The target is a bacterial cytosolic protein, or possibly one domain of it.

Target sequence: MALNNWAYIYLSPGFSPEKNTITTGNHQCKFTAIGIDFNDKERVIPISKQLVKDGVQMIELCGGFGPIWIAKVSEAVDNAVPVGSVAYGPEARQPMLDLLAPDDMKKEND

Starting binder sequence: SNSFFFFFLDEDDFDNITDEDLLYLARYVARARFGKDAARGLTKDNIADKELKGNVLRVFIRDPKRDISFSFALIKLQ

A model of the two together, with the target as the first chain:
């Protein structure tokens, strides 16, 4: 498989790259997952640069980053690898709002 | 060839977007359509116009030095 070294970078409360980095794989593929606190999104830039230096071929960002950060990371790595995200379709929007919205905002969705 | 770009933003990103953020998106589009030199040449001064209609913001880029003109759109997720 041509893709044999890729990374996923995600946002989670209280996570840090120092504590929340997992590298796994087999003889066919290496995968690295790196967690970042929501208040530390900017760390995605130096992390992505280092991943590319280390041979990562593709970077996937979780949906919490958004397209502005996809553009920033793409530029920071000089477009040496694809940088992207998984998009949920419109059918997932309301369930995601139900999960993430503050309680007072949920009352106004009527 | 006739590619045009849309970006879906949540409400906070859409409502608080800056010209600097728009420039990052503009360079992303320009690189895809015209190559890396076109993208590197863009500055905030190349943001020629913005058109907001409902939940869609259309951004117009003009770089007369390179004879480049294009637009892209941001769509606010509701």
């Amino acid at each position: 498989m041509a893709l044999n070294n890729w990374a996923y970078i995600y946002l989670s409360p209280g996570f840090s790259p120092e504590k929340n980095t997992i590298t796994t794989g087999n003889h066919q593929c290496k995968f690295t997952a790196i967690g970042i606190d929501f208040n530390d999104k900017e760390r995605v830039i130096p992390i992505s640069k280092q991943l590319v230096k280390d041979g990562v071929q593709m970077i996937e960002l979780c949906g919490g980053f958004g397209p502005i950060w996809i553009a920033k990371v793409s530029e920071a790595v000089d477009n040496a690898v694809p940088v992207g995200s998984v998009a949920y379709g419109p059918e997932a929007r309301q369930p995601m709002l139900d999960l993430l919205a503050p309680d007072d905002m949920k009352k106004e969705n009527d | 060839s006739n590619s045009f770009f849309f970006f879906f933003l949540d409400e906070d990103d859409f409502d608080n977007i800056t010209d600097e953020d728009l420039l990052y998106l503009a360079r992303y589009v320009a690189r895809a359509r015209f190559g890396k030199d076109a993208a590197r040449g863009l500055t905030k001064d190349n943001i020629a116009d913005k058109e907001l209609k409902g939940n869609v913001l259309r951004v117009f880029i003009r770089d007369p030095k390179r004879d480049i003109s294009f637009s892209f759109a941001l769509i606010k997720l509701q």

Every structure and change in binding described here comes from computation, not from measurement.

## Mutant 1

Q: What happens when the binder takes Phe7 to Tyr in its first strand, with Asp21 to Asn and Tyr24 to Gln in its second helix?

A: Predicted affinity is far lower, with no reliable placement on the target. In the parent, the best design so far, Phe7 rests on target Pro67, Asp21 meets Ile68 and pairs with Lys72, and Tyr24 covers Ala71, Lys72 and Glu75. Losing a charge and a ring may both matter, but the substitutions cannot be separated.

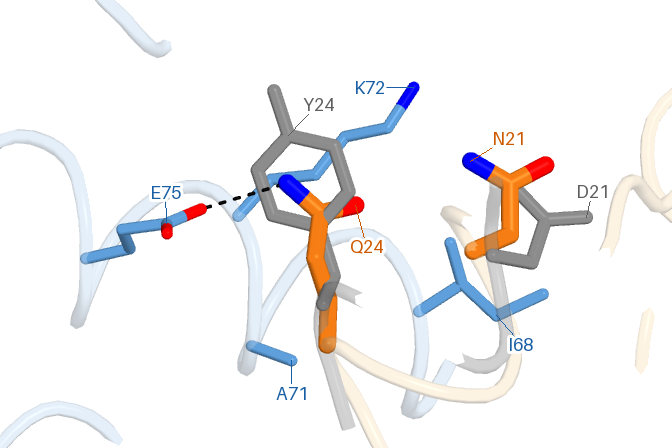
Tyr24 to Gln and Asp21 to Asn near target Ile68, Ala71, Lys72 and Glu75, with old side chains gray, new ones orange and target residues blue. Only one of the repeated predictions is pictured each time, with dashes for its possible hydrogen bonds; some don't hold up in repeat predictions, and the text doesn't count them.

## Mutant 2

Q: How does Ile17 to Val, in a binder loop, fare?

A: It scores above the parent and replaces it. Ile17 lies against target Ile68, whereas the shorter valine only grazes it. That contact seems dispensable, though its loss does not explain the gain.

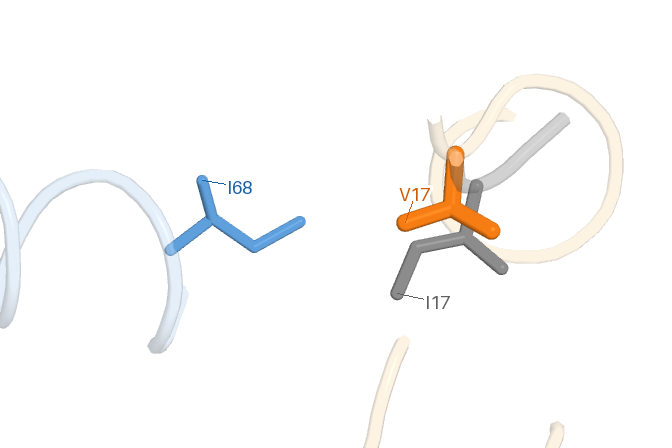
Ile17 to Val beside target Ile68.

## Mutant 3

Q: What does binder Phe7 to Tyr do alone?

A: It is predicted to destabilize the complex greatly. Both rings sit on target Pro67, so the added hydroxyl may be poorly accommodated in this nonpolar setting.

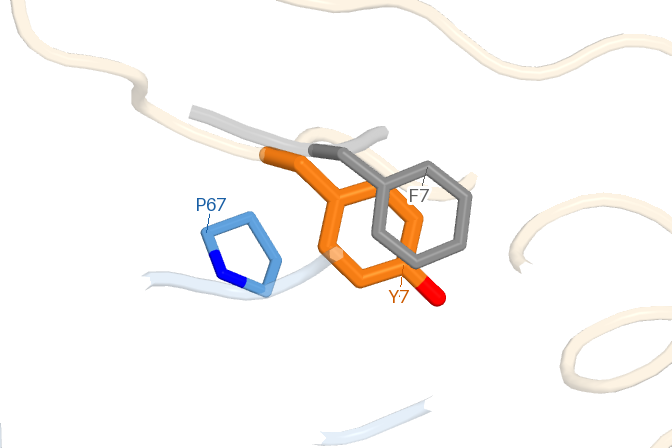
Phe7 to Tyr beside target Pro67.

## Mutant 4

Q: And Phe8 to Ser, next along the binder's strand?

A: Predicted affinity is higher, and this becomes the parent. Either residue only brushes target Pro67, so the contacts offer no explanation.

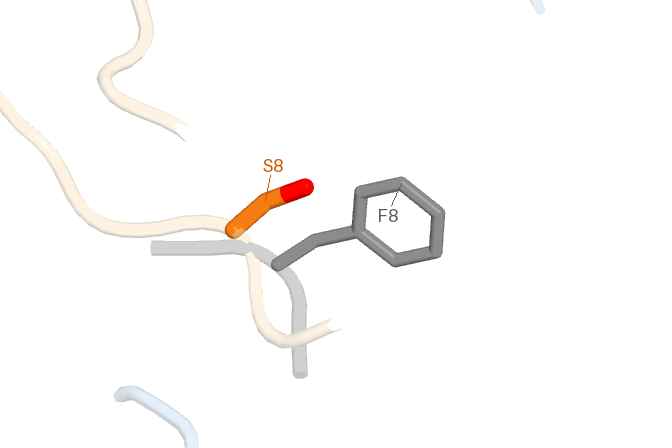
Phe8 to Ser, with no target residue near enough to draw.

## Mutant 5

Q: What comes of Glu11 to Phe and Asp13 to Tyr in the binder's first helix, with Arg31 to Asn in its second?

A: The mutant scores far below the parent. Position 11 stays off the target, Tyr13 packs against Ile68 where aspartate skimmed Phe65, and Asn31 adds a hydrogen bond to its contact with Asn79. Binder Tyr28 also reaches target Ser74, while binder Lys36 and Arg40 engage Asp78. Extra contacts evidently do not guarantee a better prediction.

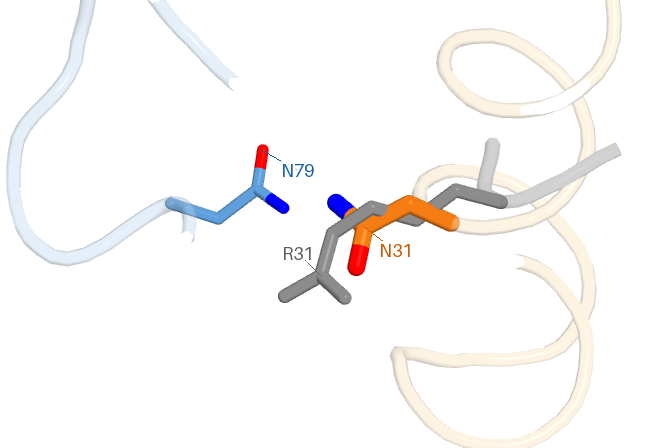
Arg31 to Asn beside target Asn79.

## Mutant 6

Q: What about Leu25 to Tyr in the binder's second helix?

A: Predicted affinity falls steeply, and the binding position becomes uncertain. Leu25 nestles against target Pro67 and Ile68, a nonpolar patch that probably lacks room for a bulky ring with a polar tip.

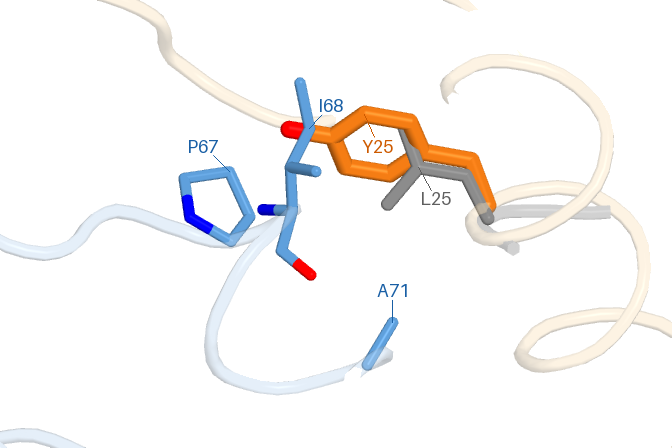
Leu25 to Tyr, laid onto the parent's pose, near target Pro67, Ile68 and Ala71.

## Mutant 7

Q: Suppose the binder combines Phe7 to Trp, Asp21 to Glu and Arg31 to Lys?

A: These are predicted to destabilize the complex severely, leaving no trustworthy pose. The original residues meet target Pro67, Ile68 and Lys72, and Asn79. Charge and aromatic character are preserved, suggesting that shape matters at one or more of these sites.

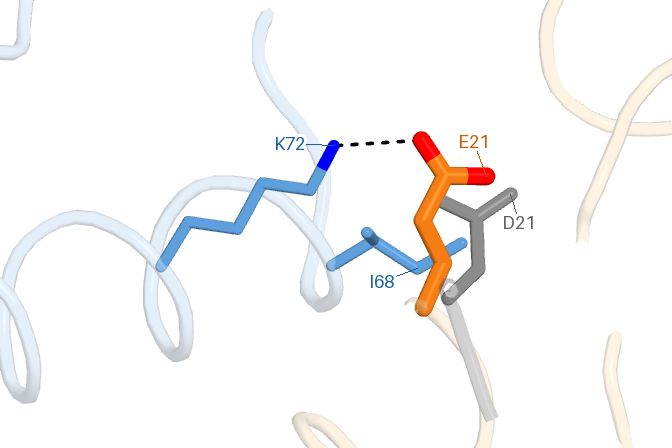
Asp21 to Glu near target Ile68 and Lys72.

## Mutant 8

Q: What does Leu77 to Trp do near the binder's C-terminus?

A: It scores about level with the parent, which stays. Tryptophan lies against target Arg93, which leucine hardly reaches, but the fuller contact brings no clear predicted benefit.

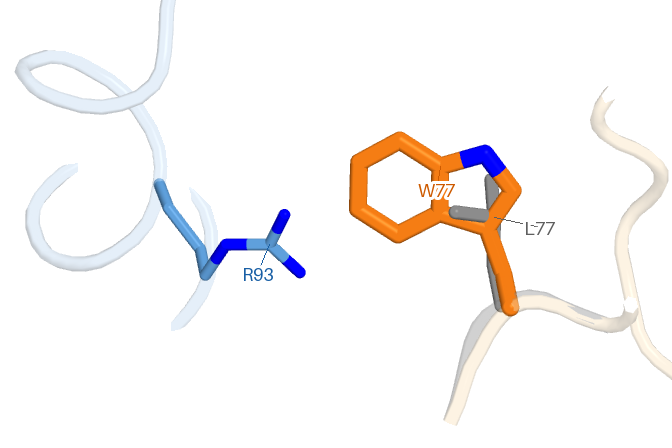
Leu77 to Trp beside target Arg93.

## Mutant 9

Q: How about binder Glu11 to Phe, with Tyr28 to Arg and Val29 to Phe in the second helix?

A: Predicted affinity is much lower. Arg28 keeps tyrosine's contact with target Ala71, adds Ile70 and hydrogen-bonds to the Pro67 backbone. Positions 11 and 29 stay clear of the target. A charge on this nonpolar surface could be costly, or the new rings could disturb the binder's fold.

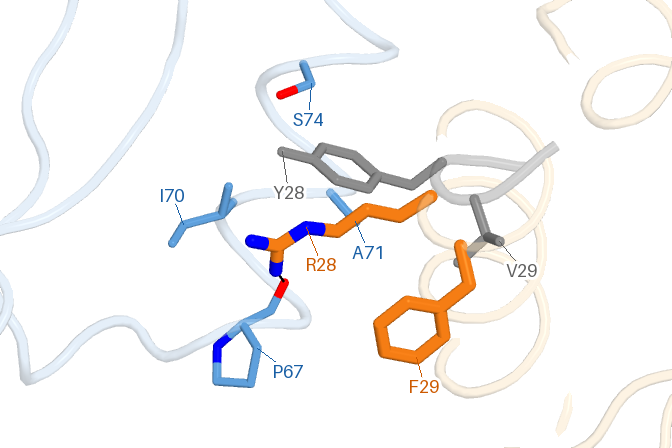
Tyr28 to Arg and Val29 to Phe near target Pro67, Ile70, Ala71 and Ser74.

## Mutant 10

Q: What follows from Arg27 to Ser in the binder's second helix?

A: The mutant scores far below the parent and cannot be placed with confidence. Arg27 forms a salt bridge with target Glu75. Serine has neither the reach nor the charge, suggesting that this pair helps anchor the helix.

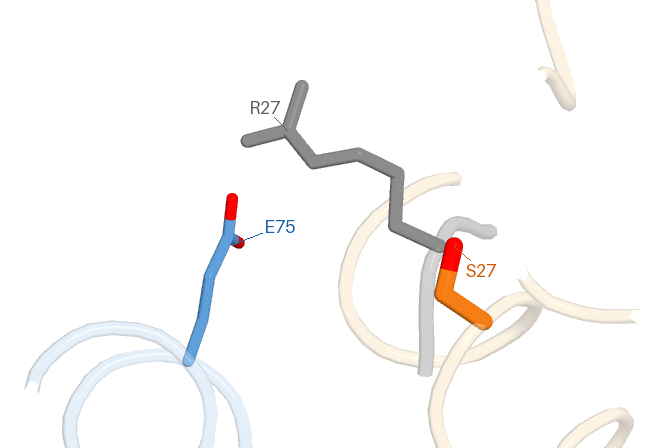
Arg27 to Ser beside target Glu75.

## Mutant 11

Q: What if that helix takes Leu25 to Phe, Arg27 to His and Arg31 to Lys?

A: Predicted affinity drops sharply, with no dependable pose. The parent's residues contact target Pro67 and Ile68, Glu75, and Asn79, respectively. Phenylalanine may crowd the nonpolar patch, and short, mostly neutral histidine is a poor partner for glutamate, but no single cause is isolated.

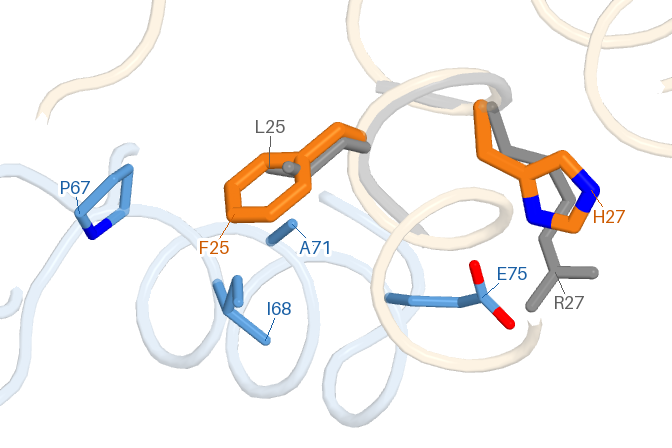
Leu25 to Phe and Arg27 to His, laid onto the parent's pose, near target Pro67, Ile68, Ala71 and Glu75.

## Mutant 12

Q: How does the binder fare with Phe7 to Leu and Leu9 to Val in its first strand, plus terminal Gln78 to Ile?

A: It scores below the parent. Leu7 scarcely reaches target Pro67, and Val9 keeps Pro67 but loses Ile68. Ile78 packs more fully against target Leu97, and binder Asp13 gains a salt bridge with Lys41. These gains may not repay the thinner packing along the strand.

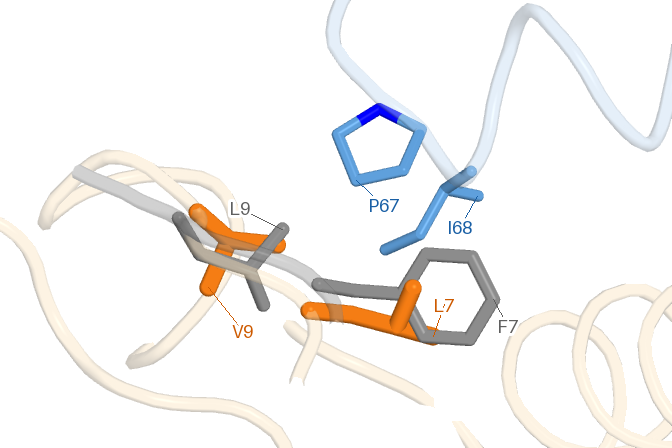
Leu9 to Val and Phe7 to Leu near target Pro67 and Ile68.

## Mutant 13

Q: What results from Ser8 back to Phe, Tyr24 to Arg and, in the binder's fourth strand, its own Ile68 to Leu?

A: A large destabilization of the complex is predicted, and the pose is unresolved. Binder positions 8 and 68 have little or no target contact in the parent. Replacing the ring that spans target Ala71, Lys72 and Glu75 is a plausible cause, though it is not tested alone.

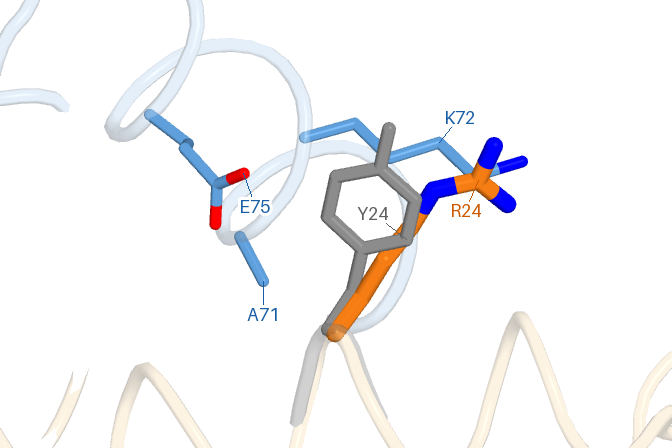
Tyr24 to Arg, laid onto the parent's pose, near target Ala71, Lys72 and Glu75.

## Mutant 14

Q: What does binder Phe7 to Trp do by itself?

A: Predicted affinity is lower. Tryptophan still rests on target Pro67, and binder Arg40 picks up a salt bridge with Asp78. The larger ring may fit the site less well.

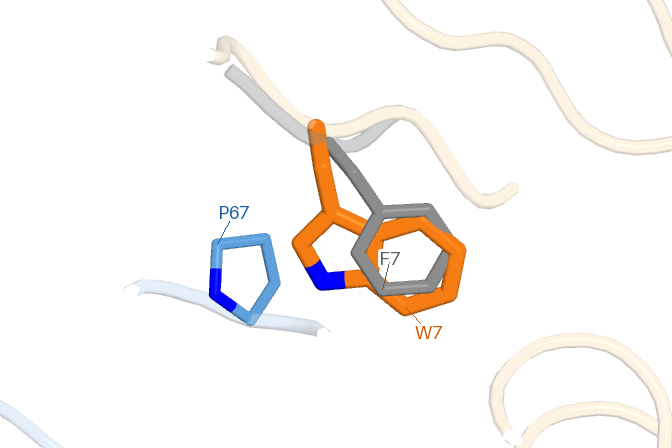
Phe7 to Trp beside target Pro67.

## Mutant 15

Q: And binder Phe7 to Leu by itself?

A: This scores below the parent. Leucine keeps the contact with target Pro67 but lacks a flat face to lay against the proline ring. Taken with tyrosine and tryptophan, this suggests a site suited to a compact, nonpolar aromatic.

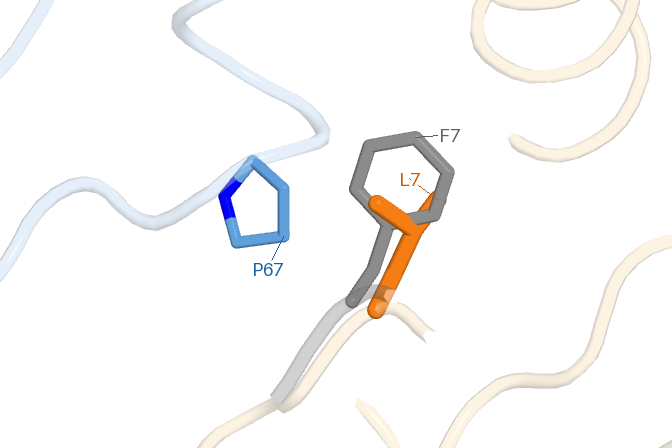
Phe7 to Leu beside target Pro67.

## Mutant 16

Q: What happens with binder Phe4 to Asp in a loop, Lys53 to Asp in the second strand and Gln78 to Leu at the terminus?

A: Together they are predicted to stabilize the complex, giving a new parent. Positions 4 and 53 make no lasting target contact. Gln78 only skims target Leu97, whereas Leu78 makes a backbone hydrogen bond to Arg93. The starting design has that bond with glutamine, so it does not require leucine, and no one substitution can take the credit.

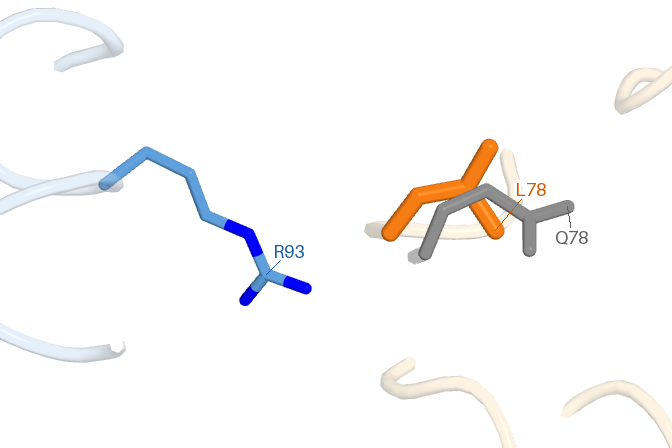
Gln78 to Leu beside target Arg93.

## Mutant 17

Q: What about Asp10 to Gln in a binder loop?

A: Predicted affinity is essentially unchanged, and the parent stays. Neither residue holds a contact with the target, so this charge appears unimportant.

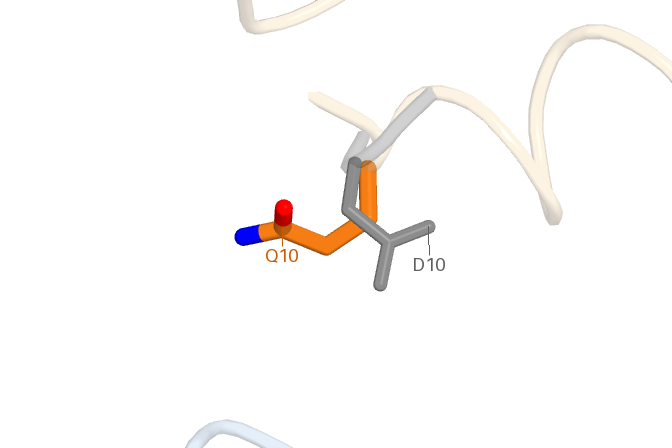
Asp10 to Gln, with no target residue near enough to draw.

## Mutant 18

Q: And Asp37 to Glu in the binder's third helix?

A: It scores about the same as the parent and is not kept. The substitution lengthens an acidic side chain that engages the target in neither form.

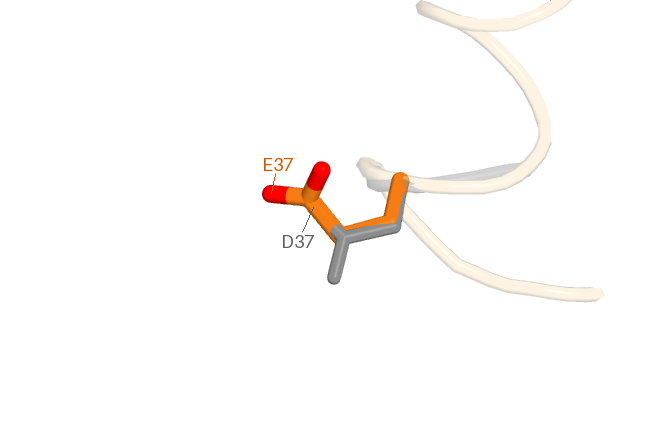
Asp37 to Glu, with no target residue near enough to draw.

## The design and its target

The best design is mutant 16, carrying Phe4 to Asp, Phe8 to Ser, Ile17 to Val, Lys53 to Asp and Gln78 to Leu. It scores far above the start, with a confidently predicted interface.

Final binder sequence: SNSDFFFSLDEDDFDNVTDEDLLYLARYVARARFGKDAARGLTKDNIADKELDGNVLRVFIRDPKRDISFSFALIKLL

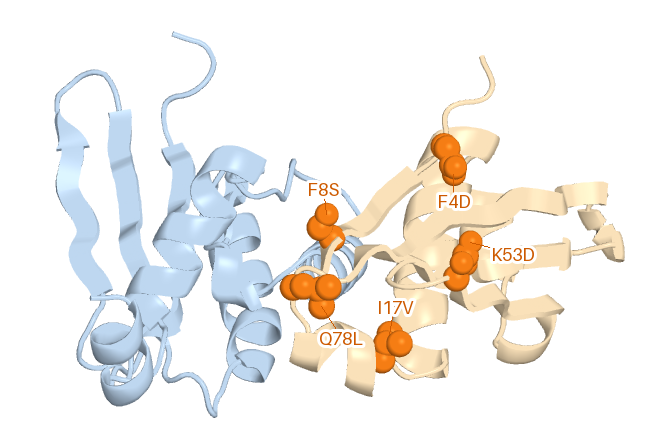
The final complex, with the target pale blue, the binder pale orange and side chains that differ from the start as orange spheres.

The predictions favor close-fitting nonpolar side chains over target Pro67 and Ile68: phenylalanine at binder position 7 and leucines at 9 and 25. Further along, they favor keeping binder Tyr24 and Tyr28 over target Ala71, with binder Asp21 and Arg27 pairing with target Lys72 and Glu75. At the edges, binder Arg31 hydrogen-bonds to Asn79, Arg40 pairs with Asp78, and Leu78 makes a backbone hydrogen bond to Arg93. Single substitutions support the choices at 7, 25 and 27; the others rest on combined substitutions or modelled contacts alone.

The predictions disfavor replacing Phe7, putting a bulky ring at 25, or removing the long positive side chain at 27. Added contacts are an unreliable guide, and the predicted gains all come from the fringe of the interface or beyond it, with the central residues left intact.